The target is a DUF6455 family protein from Ruegeria.

Target sequence: MPVITNSMRQPDQLPVMAKALDVNLEQAVIDGKIHNFQRHDAAFRCQKCSEKPACETWLANNRVGAAKTPNYCRNKVLLEELRIG

Starting antibody Fv, with VH and VL each numbered sequentially: VH: QVQLVQSGAEVKETGESLNISCKVSGNSDDYNVISWVRQMPGNGLEWMGRIRIETSFKNYRPSFQGHVTISADKSTSTAYLQWRSLKASDTAMYYCARNPFDDNDVRDDRQYLDIWGQGTMVTVSS VL: EIVMTQSPLTLPVTPGAPASISCRSSQSYRDRRGRTTFDWYLQKPGQSPQLLIYLISKRASGVPDRFSGSGSGTDFTLKISRVEAEDVGVYYCMQGGEYFDFGQGTRLEIK

Backbone model:
């Protein structure tokens, strides 16, 4: 039975939530829409988020094509603004 | 209310090392990004770099990269500015300043410095 | 990195008169909403700098309404409708982003 390493299964929901809204944060930095420190702050918000189980469940049902994040998402304004513009 | 309290004035000679500090007090949330700003005698303000205390994530103005080290201690809510070998041109007033953080990102990017320390005067004689 | 150029460098003002300080950036930084992150700071004699205006026109907490900011693109202005004695000091513009770039400062003096 293969061993799954925890380093490949980091509980960082930010890239998955961004993908659900068709947002690419790395490309947003390259395009100058945000800078690296803002991307770091977004990741920091997710690391401190108390809604991770609810977020996991929501993402399982909203892998692509979402128009909005869940209401509790601490990166709601950032991601929804990047989705539109 | 949040205050930034800096370490005291320093009188040093060229080639000496130095570590000055900026302690965040009165903030129960512990969400702090601290910038260091240099003001050489008779001159304006120069932003040097910033650090998130909680993660030690940092960036420098390129002209200061490699010439100073910015670091932090999360357990004491303190940011540091360090020199390995001081030069006479390091003589200046050094301020720390806070960049606010919005834990829900409901406001603008907060690219401003809302609270400033009292300053640390560093004098380096040759 | 962005060069911020202020004018005038020294501004003598009669008490009660209006004052205006200009700042021009070498290029515009825009946030994710397309707005320029642009601030004004005041350093009173013997004091640390303090924030006056952020995001071009928003007054910081406790800043009197006689201070106002405006501008767009690369040209920005700080106005004081009626200068008071406590307004003496050096005013700096600043553009935020990957780096924070200050202007060279404008010394406001009472004549």
């Amino acid at each position: 039975m293969p061993v799954i390493t925890n380093s490949m299964r980091q509980p960082d929901q930010l890239p998955v939530m961004a993908k659900a809204l068709d947002v690419n944060l790395e490309q947003a930095v390259i395009d100058g829409k945000i800078h690296n420190f803002q991307r770091h702050d977004a990741a920091f918000r997710c690391q401190k988020c108390s809604e991770k189980p609810a977020c996991e469940t929501w993402l399982a049902n909203n892998r692509v094509g979402a128009a909005k994040t869940p209401n509790y998402c601490r990166n709601k304004v950032l991601l929804e603004e990047l989705r539109i513009g | 209310q949040v205050q930034l309290v800096q370490s005291g004035a320093e009188v040093k000679e060229t080639g000496e090392s130095l570590n000055i500090s900026c302690k965040v007090s009165g903030n129960s949330d512990d969400y702090n990004v601290i910038s260091w700003v240099r003001q050489m005698p008779g001159n304006g303000l120069e932003w040097m770099g910033r650090i998130r205390i909680e993660t030690s994530f940092k960036n420098y103005r390129p002209s200061f990269q490699g010439h100073v080290t910015i670091s932090a201690d999360k357990s004491t809510s303190t940011a540091y500015l360090q020199w390995r070998s001081l030069k006479a041109s390091d003589t200046a007033m050094y301020y720390c300043a806070r960049n606010p953080f919005d834990d829900n990102d409901v406001r603008d990017d907060r690219q401003y410095l809302d609270i400033w320390g009292q300053g640390t005067m560093v004098t380096v004689s040759s | 990195e962005i060069v911020m150029t202020q004018s005038p460098l020294t501004l003598p003002v009669t008490p009660g008169a209006p004052a205006s300080i200009s700042c021009r950036s070498s290029q515009s930084y825009r946030d994710r909403r397309g707005r320029t992150t642009f601030d004004w700071y005041l350093q009173k004699p013997g004091q640390s700098p303090q924030l006056l205006i952020y995001l071009i026109s928003k007054r910081a907490s406790g800043v009197p309404d006689r201070f106002s900011g405006s501008g767009s693109g690369t040209d920005f202005t700080l106005k004081i409708s009626r200068v008071e004695a406590e307004d003496v000091g050096v005013y700096y513009c600043m553009q935020g982003g990957e780096y924070f770039d200050f202007g060279q400062g404008t010394r406001l003096e009472i004549k």

All structures and binding effects described here come from computation, not from measurement.

Imagine a mutant that differs from the starting design only by VH F57Y, where the CDR-H2 phenylalanine rests against target F37 and H40. How would its affinity compare? Predicted affinity is roughly unchanged, so the starting design stays. The tyrosine lies against the same two residues, which suggests that the ring does the work and the hydroxyl adds little.

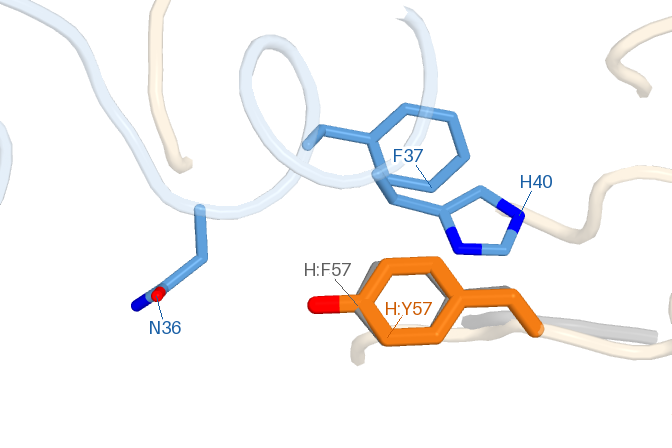
VH F57Y is shown near target N36, F37 and H40, with the old side chain gray, the new one orange and target residues blue. In every panel, a dashed line is a polar contact in that particular model; some don't hold up in repeat predictions, and the text doesn't count them.

Is binding up, down or flat after VL Y29K, which replaces a CDR-L1 tyrosine that grazes target H35 and Q38? The prediction is flat, and the edit is not kept. The lysine finds no lasting partner, but the tyrosine probably had little to lose.

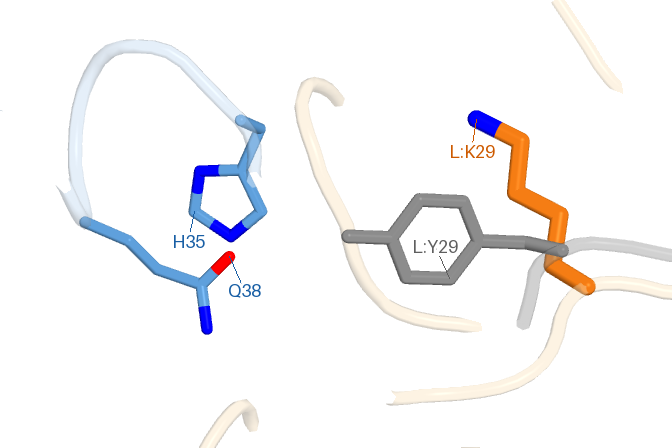
VL Y29K is shown with target H35 and Q38.

In which direction does binding move for VH F57Y + VL R30N, which pairs the earlier edit over target F37 and H40 with a change to a CDR-L1 arginine that only brushes target G32? Modelled binding improves, and this becomes the best design so far. VH Y57 keeps the same neighbors, while VL N30 has no steady hold on the target. Since VH F57Y alone is neutral, the gain seems to need VL R30N, though the contacts do not explain it.

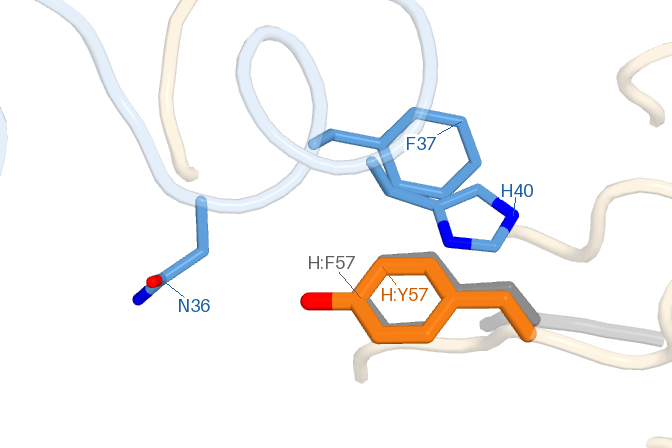
VH F57Y is shown with target N36, F37 and H40.

In CDR-H2, VH R52 forms a salt bridge with target D41 and leans on F44, while VL G34 in CDR-L1 shares a backbone hydrogen bond with target K33. Which way does VH R52Y + VL G34L shift affinity? Predicted affinity rises, and both edits are carried forward. VH Y52 hydrogen-bonds to target D41 and lies against H40, D41 and F44, and VL L34 covers target I34 and H35. Elsewhere, VH D30 and E54 gain salt bridges to target K48, while VH V33 leaves target F37. More buried nonpolar surface may outweigh the lost bridge to D41, but neither edit can be credited alone.

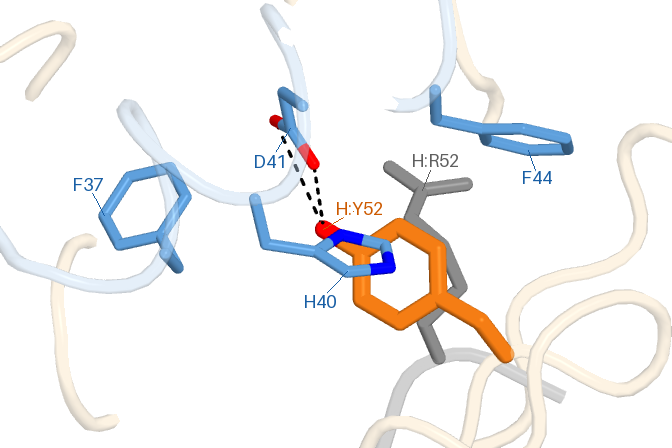
VH R52Y is shown with target F37, H40, D41 and F44.

Is there any binding benefit from VH D109P, at a CDR-H3 aspartate that forms a salt bridge with target R45? Yes, a benefit is predicted, and this mutant is now the best design so far. The proline makes no steady target contact. However, VH R107 now lies against target E81 and VL E98 against target F37, while VH D30 loses target K48 and VH Y52 loses target F44. Proline restricts the backbone, so it may hold the loop in a shape worth more than the salt bridge.

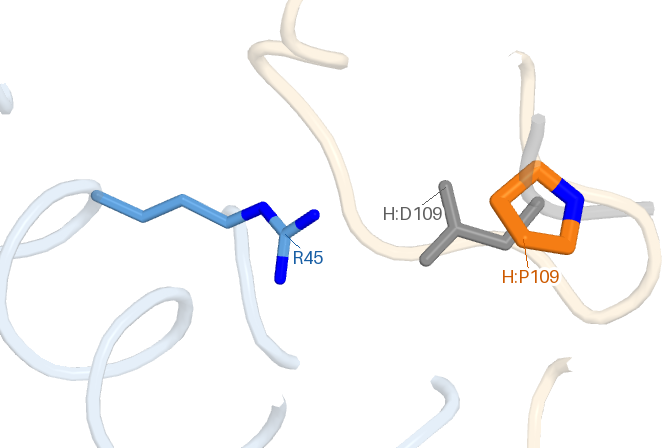
VH D109P is shown with target R45.

Suppose the best design so far receives only VH Y31D, at a CDR-H1 tyrosine lying against target F44 and K48. How would affinity compare? Computed affinity is comparable, and the tyrosine stays. The aspartate still touches target F44 and forms a salt bridge with K48, so charge pairing appears to offset the missing ring.

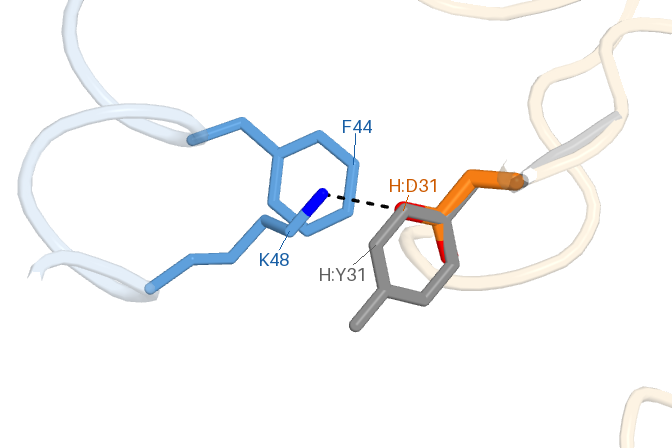
VH Y31D is shown with target F44 and K48.

Does binding go up, down or stay flat after VH Y52W, where the tyrosine sits against target H40 and D41 and hydrogen-bonds to D41? It is predicted to stay flat, so the edit is set aside. Tryptophan keeps the bond to target D41 and lies against F37 and H40, although VL R33 and E98 lose some contacts. Either aromatic ring with a hydrogen-bond donor seems to suit this spot.

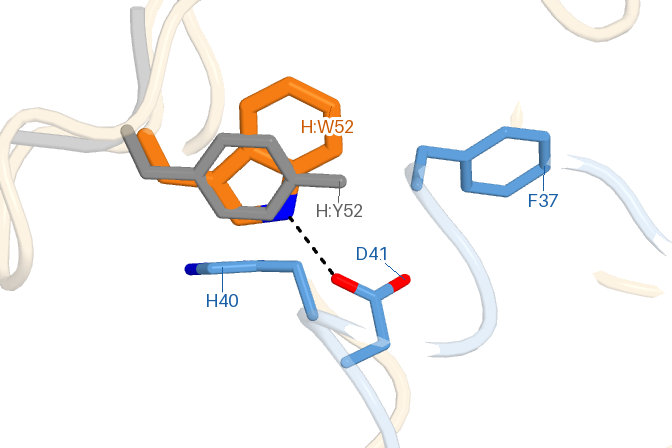
VH Y52W is shown with target F37, H40 and D41.

VH R50 in CDR-H2 rests on target F37. VH D105 in CDR-H3 forms a salt bridge with target R45, hydrogen-bonds to the backbone at R74 and L78, and sits against L78. What is the direction of any change for VH R50K + VH D105E? Modelled binding deteriorates sharply, and the pair is discarded. The lysine hardly reaches target F37. The glutamate keeps the bridge to target R45 and the backbone bond to R74, but loses the bond to L78. Both charges are preserved, so shape and length probably matter at one or both positions.

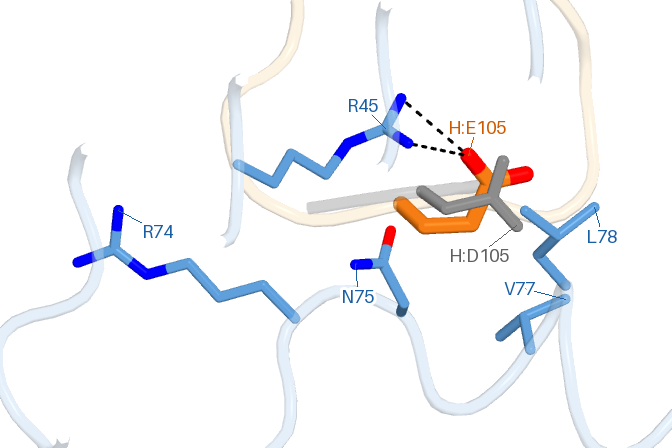
VH D105E is shown with target R45, R74, N75, V77 and L78.

Which way does affinity shift with VH D105I + VL R33N? Besides that same aspartate, this mutant replaces a CDR-L1 arginine that lies along target K33, bonds to Q38 through its own backbone and hydrogen-bonds to the backbone of G85. Predicted affinity drops, and neither edit is kept. VH I105 touches only target R74, and VL N33 retains only the bond to target Q38. VH N104 and VL R32 pick up contacts as others are lost. The missing polar links probably cost binding, though each edit's share is unknown.

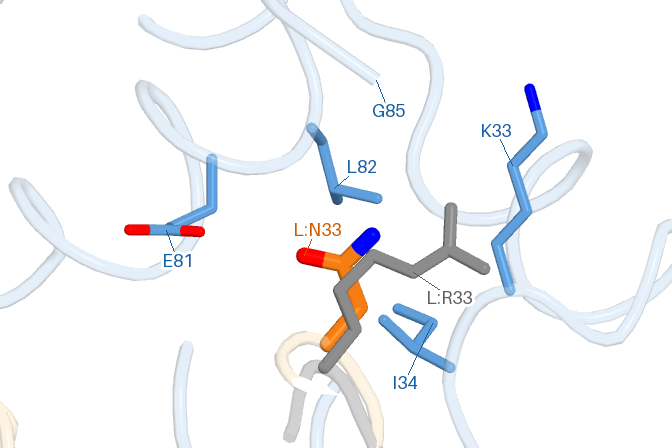
VL R33N is shown with target K33, I34, E81, L82 and G85.

Does any benefit come from VH R50T + VH F101L, which replaces the arginine on target F37 and a CDR-H3 phenylalanine nestled against target D41, F44 and R45? None is predicted: the pair is a large liability and is dropped. Neither new residue stays in contact with the target. These smaller side chains likely fall short of the helix face, but their effects cannot be separated.

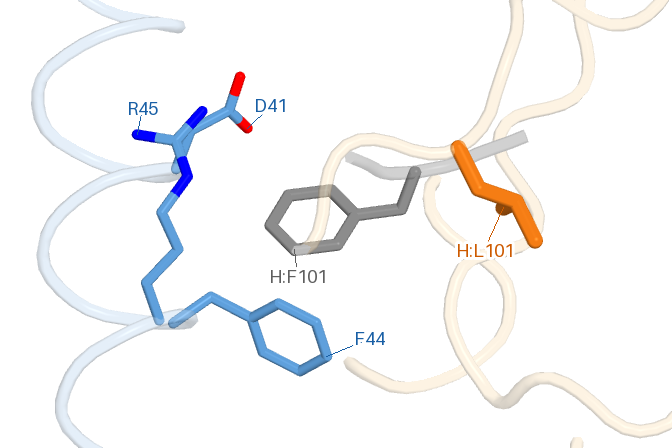
VH F101L is shown with target D41, F44 and R45.

Picture a mutant whose only edit is VL R33F, at the arginine touching target K33, Q38 and G85. How would it compare with the best design so far? Its computed affinity is lower, so the arginine stays. The ring lies against target K33, E81 and L82 and the backbone bond to Q38 survives, but the bond to G85 is gone. VH R107 and VL E98 also lose a contact each. Asparagine misses target G85 too, suggesting that this position needs a long hydrogen-bond donor more than bulk.

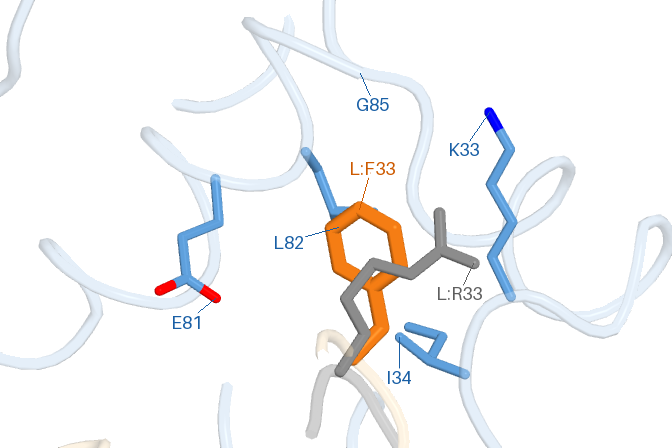
VL R33F is shown with target K33, I34, E81, L82 and G85.

VH E54 in CDR-H2 touches target F44 and forms a salt bridge with K48, while VL G97 in CDR-L3 just grazes target F37. Is binding up, down or flat after VH E54Y + VL G97Y? The prediction is far down, and both edits are left behind. VH Y54 keeps target F44 but loses the bridge, and VL Y97 presses against target H35 and F37. The binder shifts on the target, and despite new contacts elsewhere, VH Y52 loses target D41. The added bulk, the lost charge pair or both may be responsible.

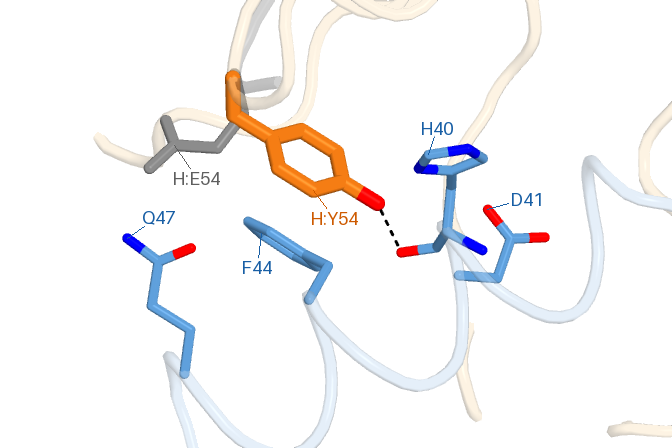
VH E54Y is shown with target H40, D41, F44 and Q47, with the old binder laid onto the new pose.

In CDR-H2, VH T55 hydrogen-bonds to target H40 and fits against H40 and F44, while VH D102 in CDR-H3 bonds through its backbone to target R45. In which direction does binding move for VH T55D + VH D102W? Predicted binding falls steeply, so the best design so far stands. Both hydrogen bonds persist, but VH D55 loses the snug fit and VH W102 adds no contact. VH D105 moves toward target N75 and V77, and VH R107 loses its salt bridge to target E81. Poorer packing and a disturbed CDR-H3 may each contribute.

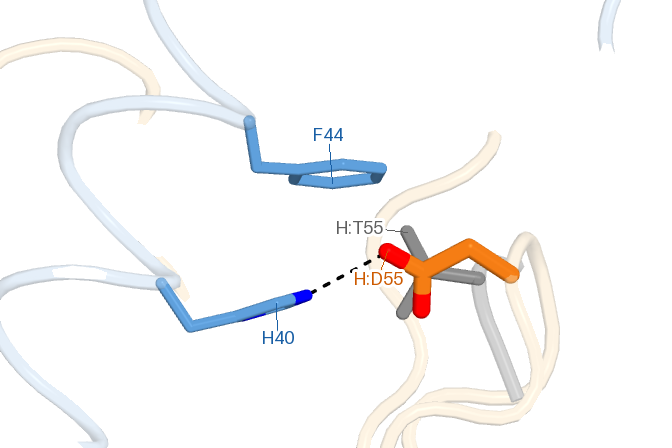
VH T55D is shown with target H40 and F44.

Which way does VH F101W + VL L34F shift affinity, given that the VH phenylalanine sits on target D41, F44 and R45 and the VL leucine on target I34 and H35? Neither way, by prediction, and the pair is not adopted. Both new rings keep those partners, and VL F34 also reaches target K33. VH Y57 gains a hydrogen bond, while VL R33 and E98 each lose one. Larger rings seem to fit here without a net gain.

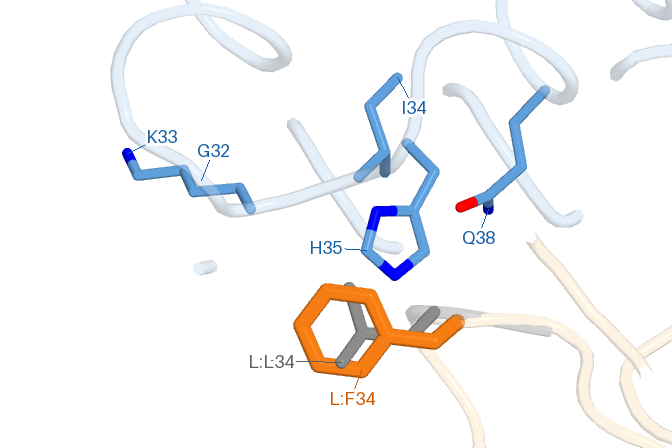
VL L34F is shown with target G32, K33, I34, H35 and Q38.

Is there any benefit from VL L34I, which swaps the leucine on target I34 and H35 for its isomer? No, it is a predicted liability, and leucine remains. Isoleucine keeps target I34 but loses H35. It branches closer to the backbone than leucine or phenylalanine, which may stop it from covering both residues.

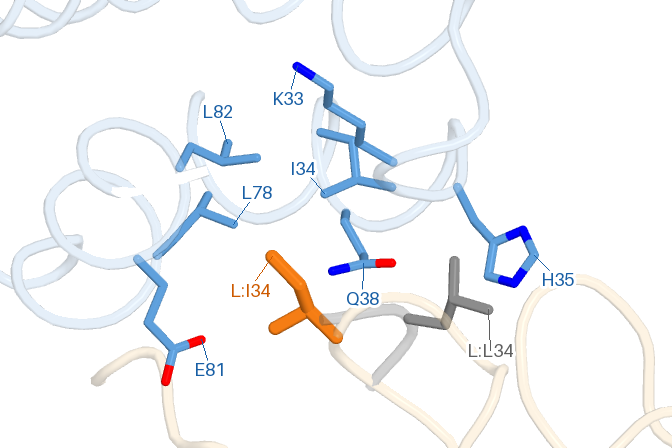
VL L34I is shown with target K33, I34, H35, Q38, L78, E81 and L82.

Consider VH Y52P + VH D105F, replacing the tyrosine on target H40 and D41 and the aspartate linked to target R45, R74 and L78. How would affinity compare? Modelled affinity is much lower, and the mutant is dropped. VH P52 loses touch with the target, while nearby VH T55 lets go of target H40. VH F105 lies against target R45, V77 and L78 without any of the aspartate's polar bonds. Either change could plausibly account for the loss.

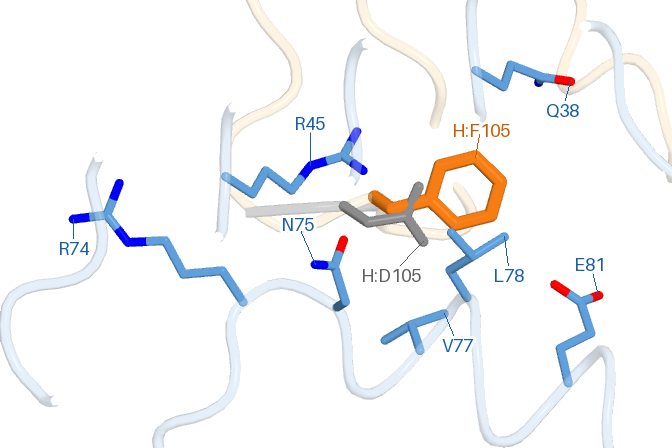
VH D105F is shown with target Q38, R45, R74, N75, V77, L78 and E81.

Is binding up, down or flat after VL G97S, at the glycine that skims target F37? It is computed to be flat, so glycine stays. Serine hydrogen-bonds to target H35, but VL R33 loses target K33 and VL E98 loses its bond to the backbone of target F37. The gain and losses appear to cancel.

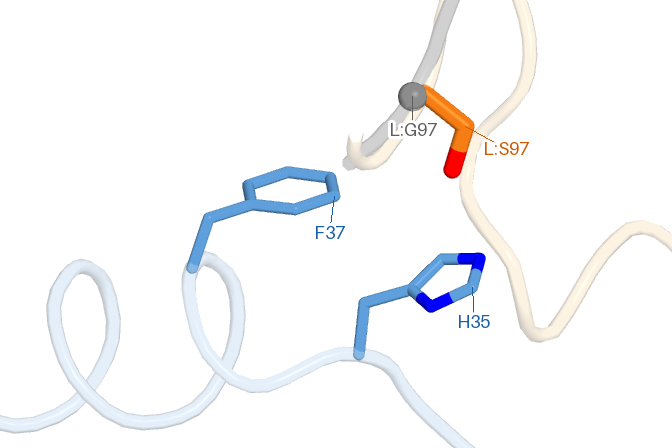
VL G97S is shown with target H35 and F37.

The best design overall carries VH R52Y + VH F57Y + VH D109P + VL R30N + VL G34L. It is predicted to bind far better than the starting design, with a confidently modelled interface.

Its sequence: VH: QVQLVQSGAEVKETGESLNISCKVSGNSDDYNVISWVRQMPGNGLEWMGRIYIETSYKNYRPSFQGHVTISADKSTSTAYLQWRSLKASDTAMYYCARNPFDDNDVRDPRQYLDIWGQGTMVTVSS VL: EIVMTQSPLTLPVTPGAPASISCRSSQSYNDRRLRTTFDWYLQKPGQSPQLLIYLISKRASGVPDRFSGSGSGTDFTLKISRVEAEDVGVYYCMQGGEYFDFGQGTRLEIK

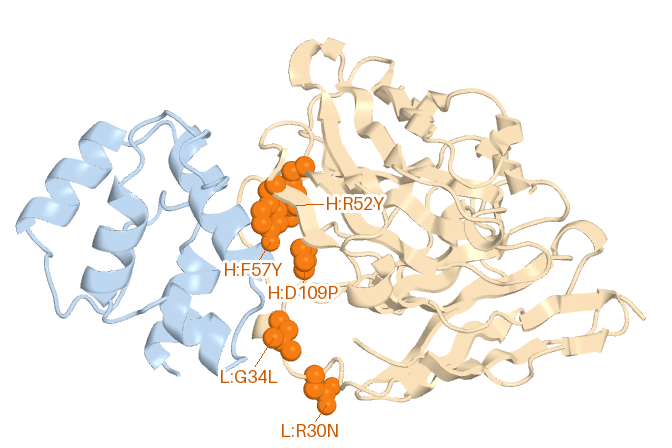
The whole final complex is shown with the target pale blue, the binder pale orange and side chains that differ from the start as orange spheres.

Along the target helix bearing F37, H40, D41, F44 and R45, the predictions favor aromatic rings: tyrosine or tryptophan at VH 52, phenylalanine or tyrosine at VH 57, and a large ring at VH 101. They also favor keeping VH R50 on target F37, VH T55 on target H40 and VH E54 paired with target K48, though these three are changed only alongside other edits.

In CDR-H3, the predictions favor a short acidic side chain at VH 105 to link target R45 with the backbone at R74 and L78; every mutant replacing it fares worse, always with a second edit present. They also favor proline at VH 109, even at the cost of a salt bridge. In CDR-L1, they favor arginine at VL 33 to reach target G85, leucine or perhaps phenylalanine at VL 34 to cover target I34 and H35, and asparagine at VL 30 for reasons that remain unclear. VL 29 and VH 31 each tolerate a charged replacement, and VL 97 tolerates serine.

The predictions argue against isoleucine at VL 34 and phenylalanine at VL 33. Less certainly, because the edits come in pairs, they also disfavor shrinking VH R50 or F101, putting proline at VH 52, and adding bulky rings at VH 54, VH 102 or VL 97.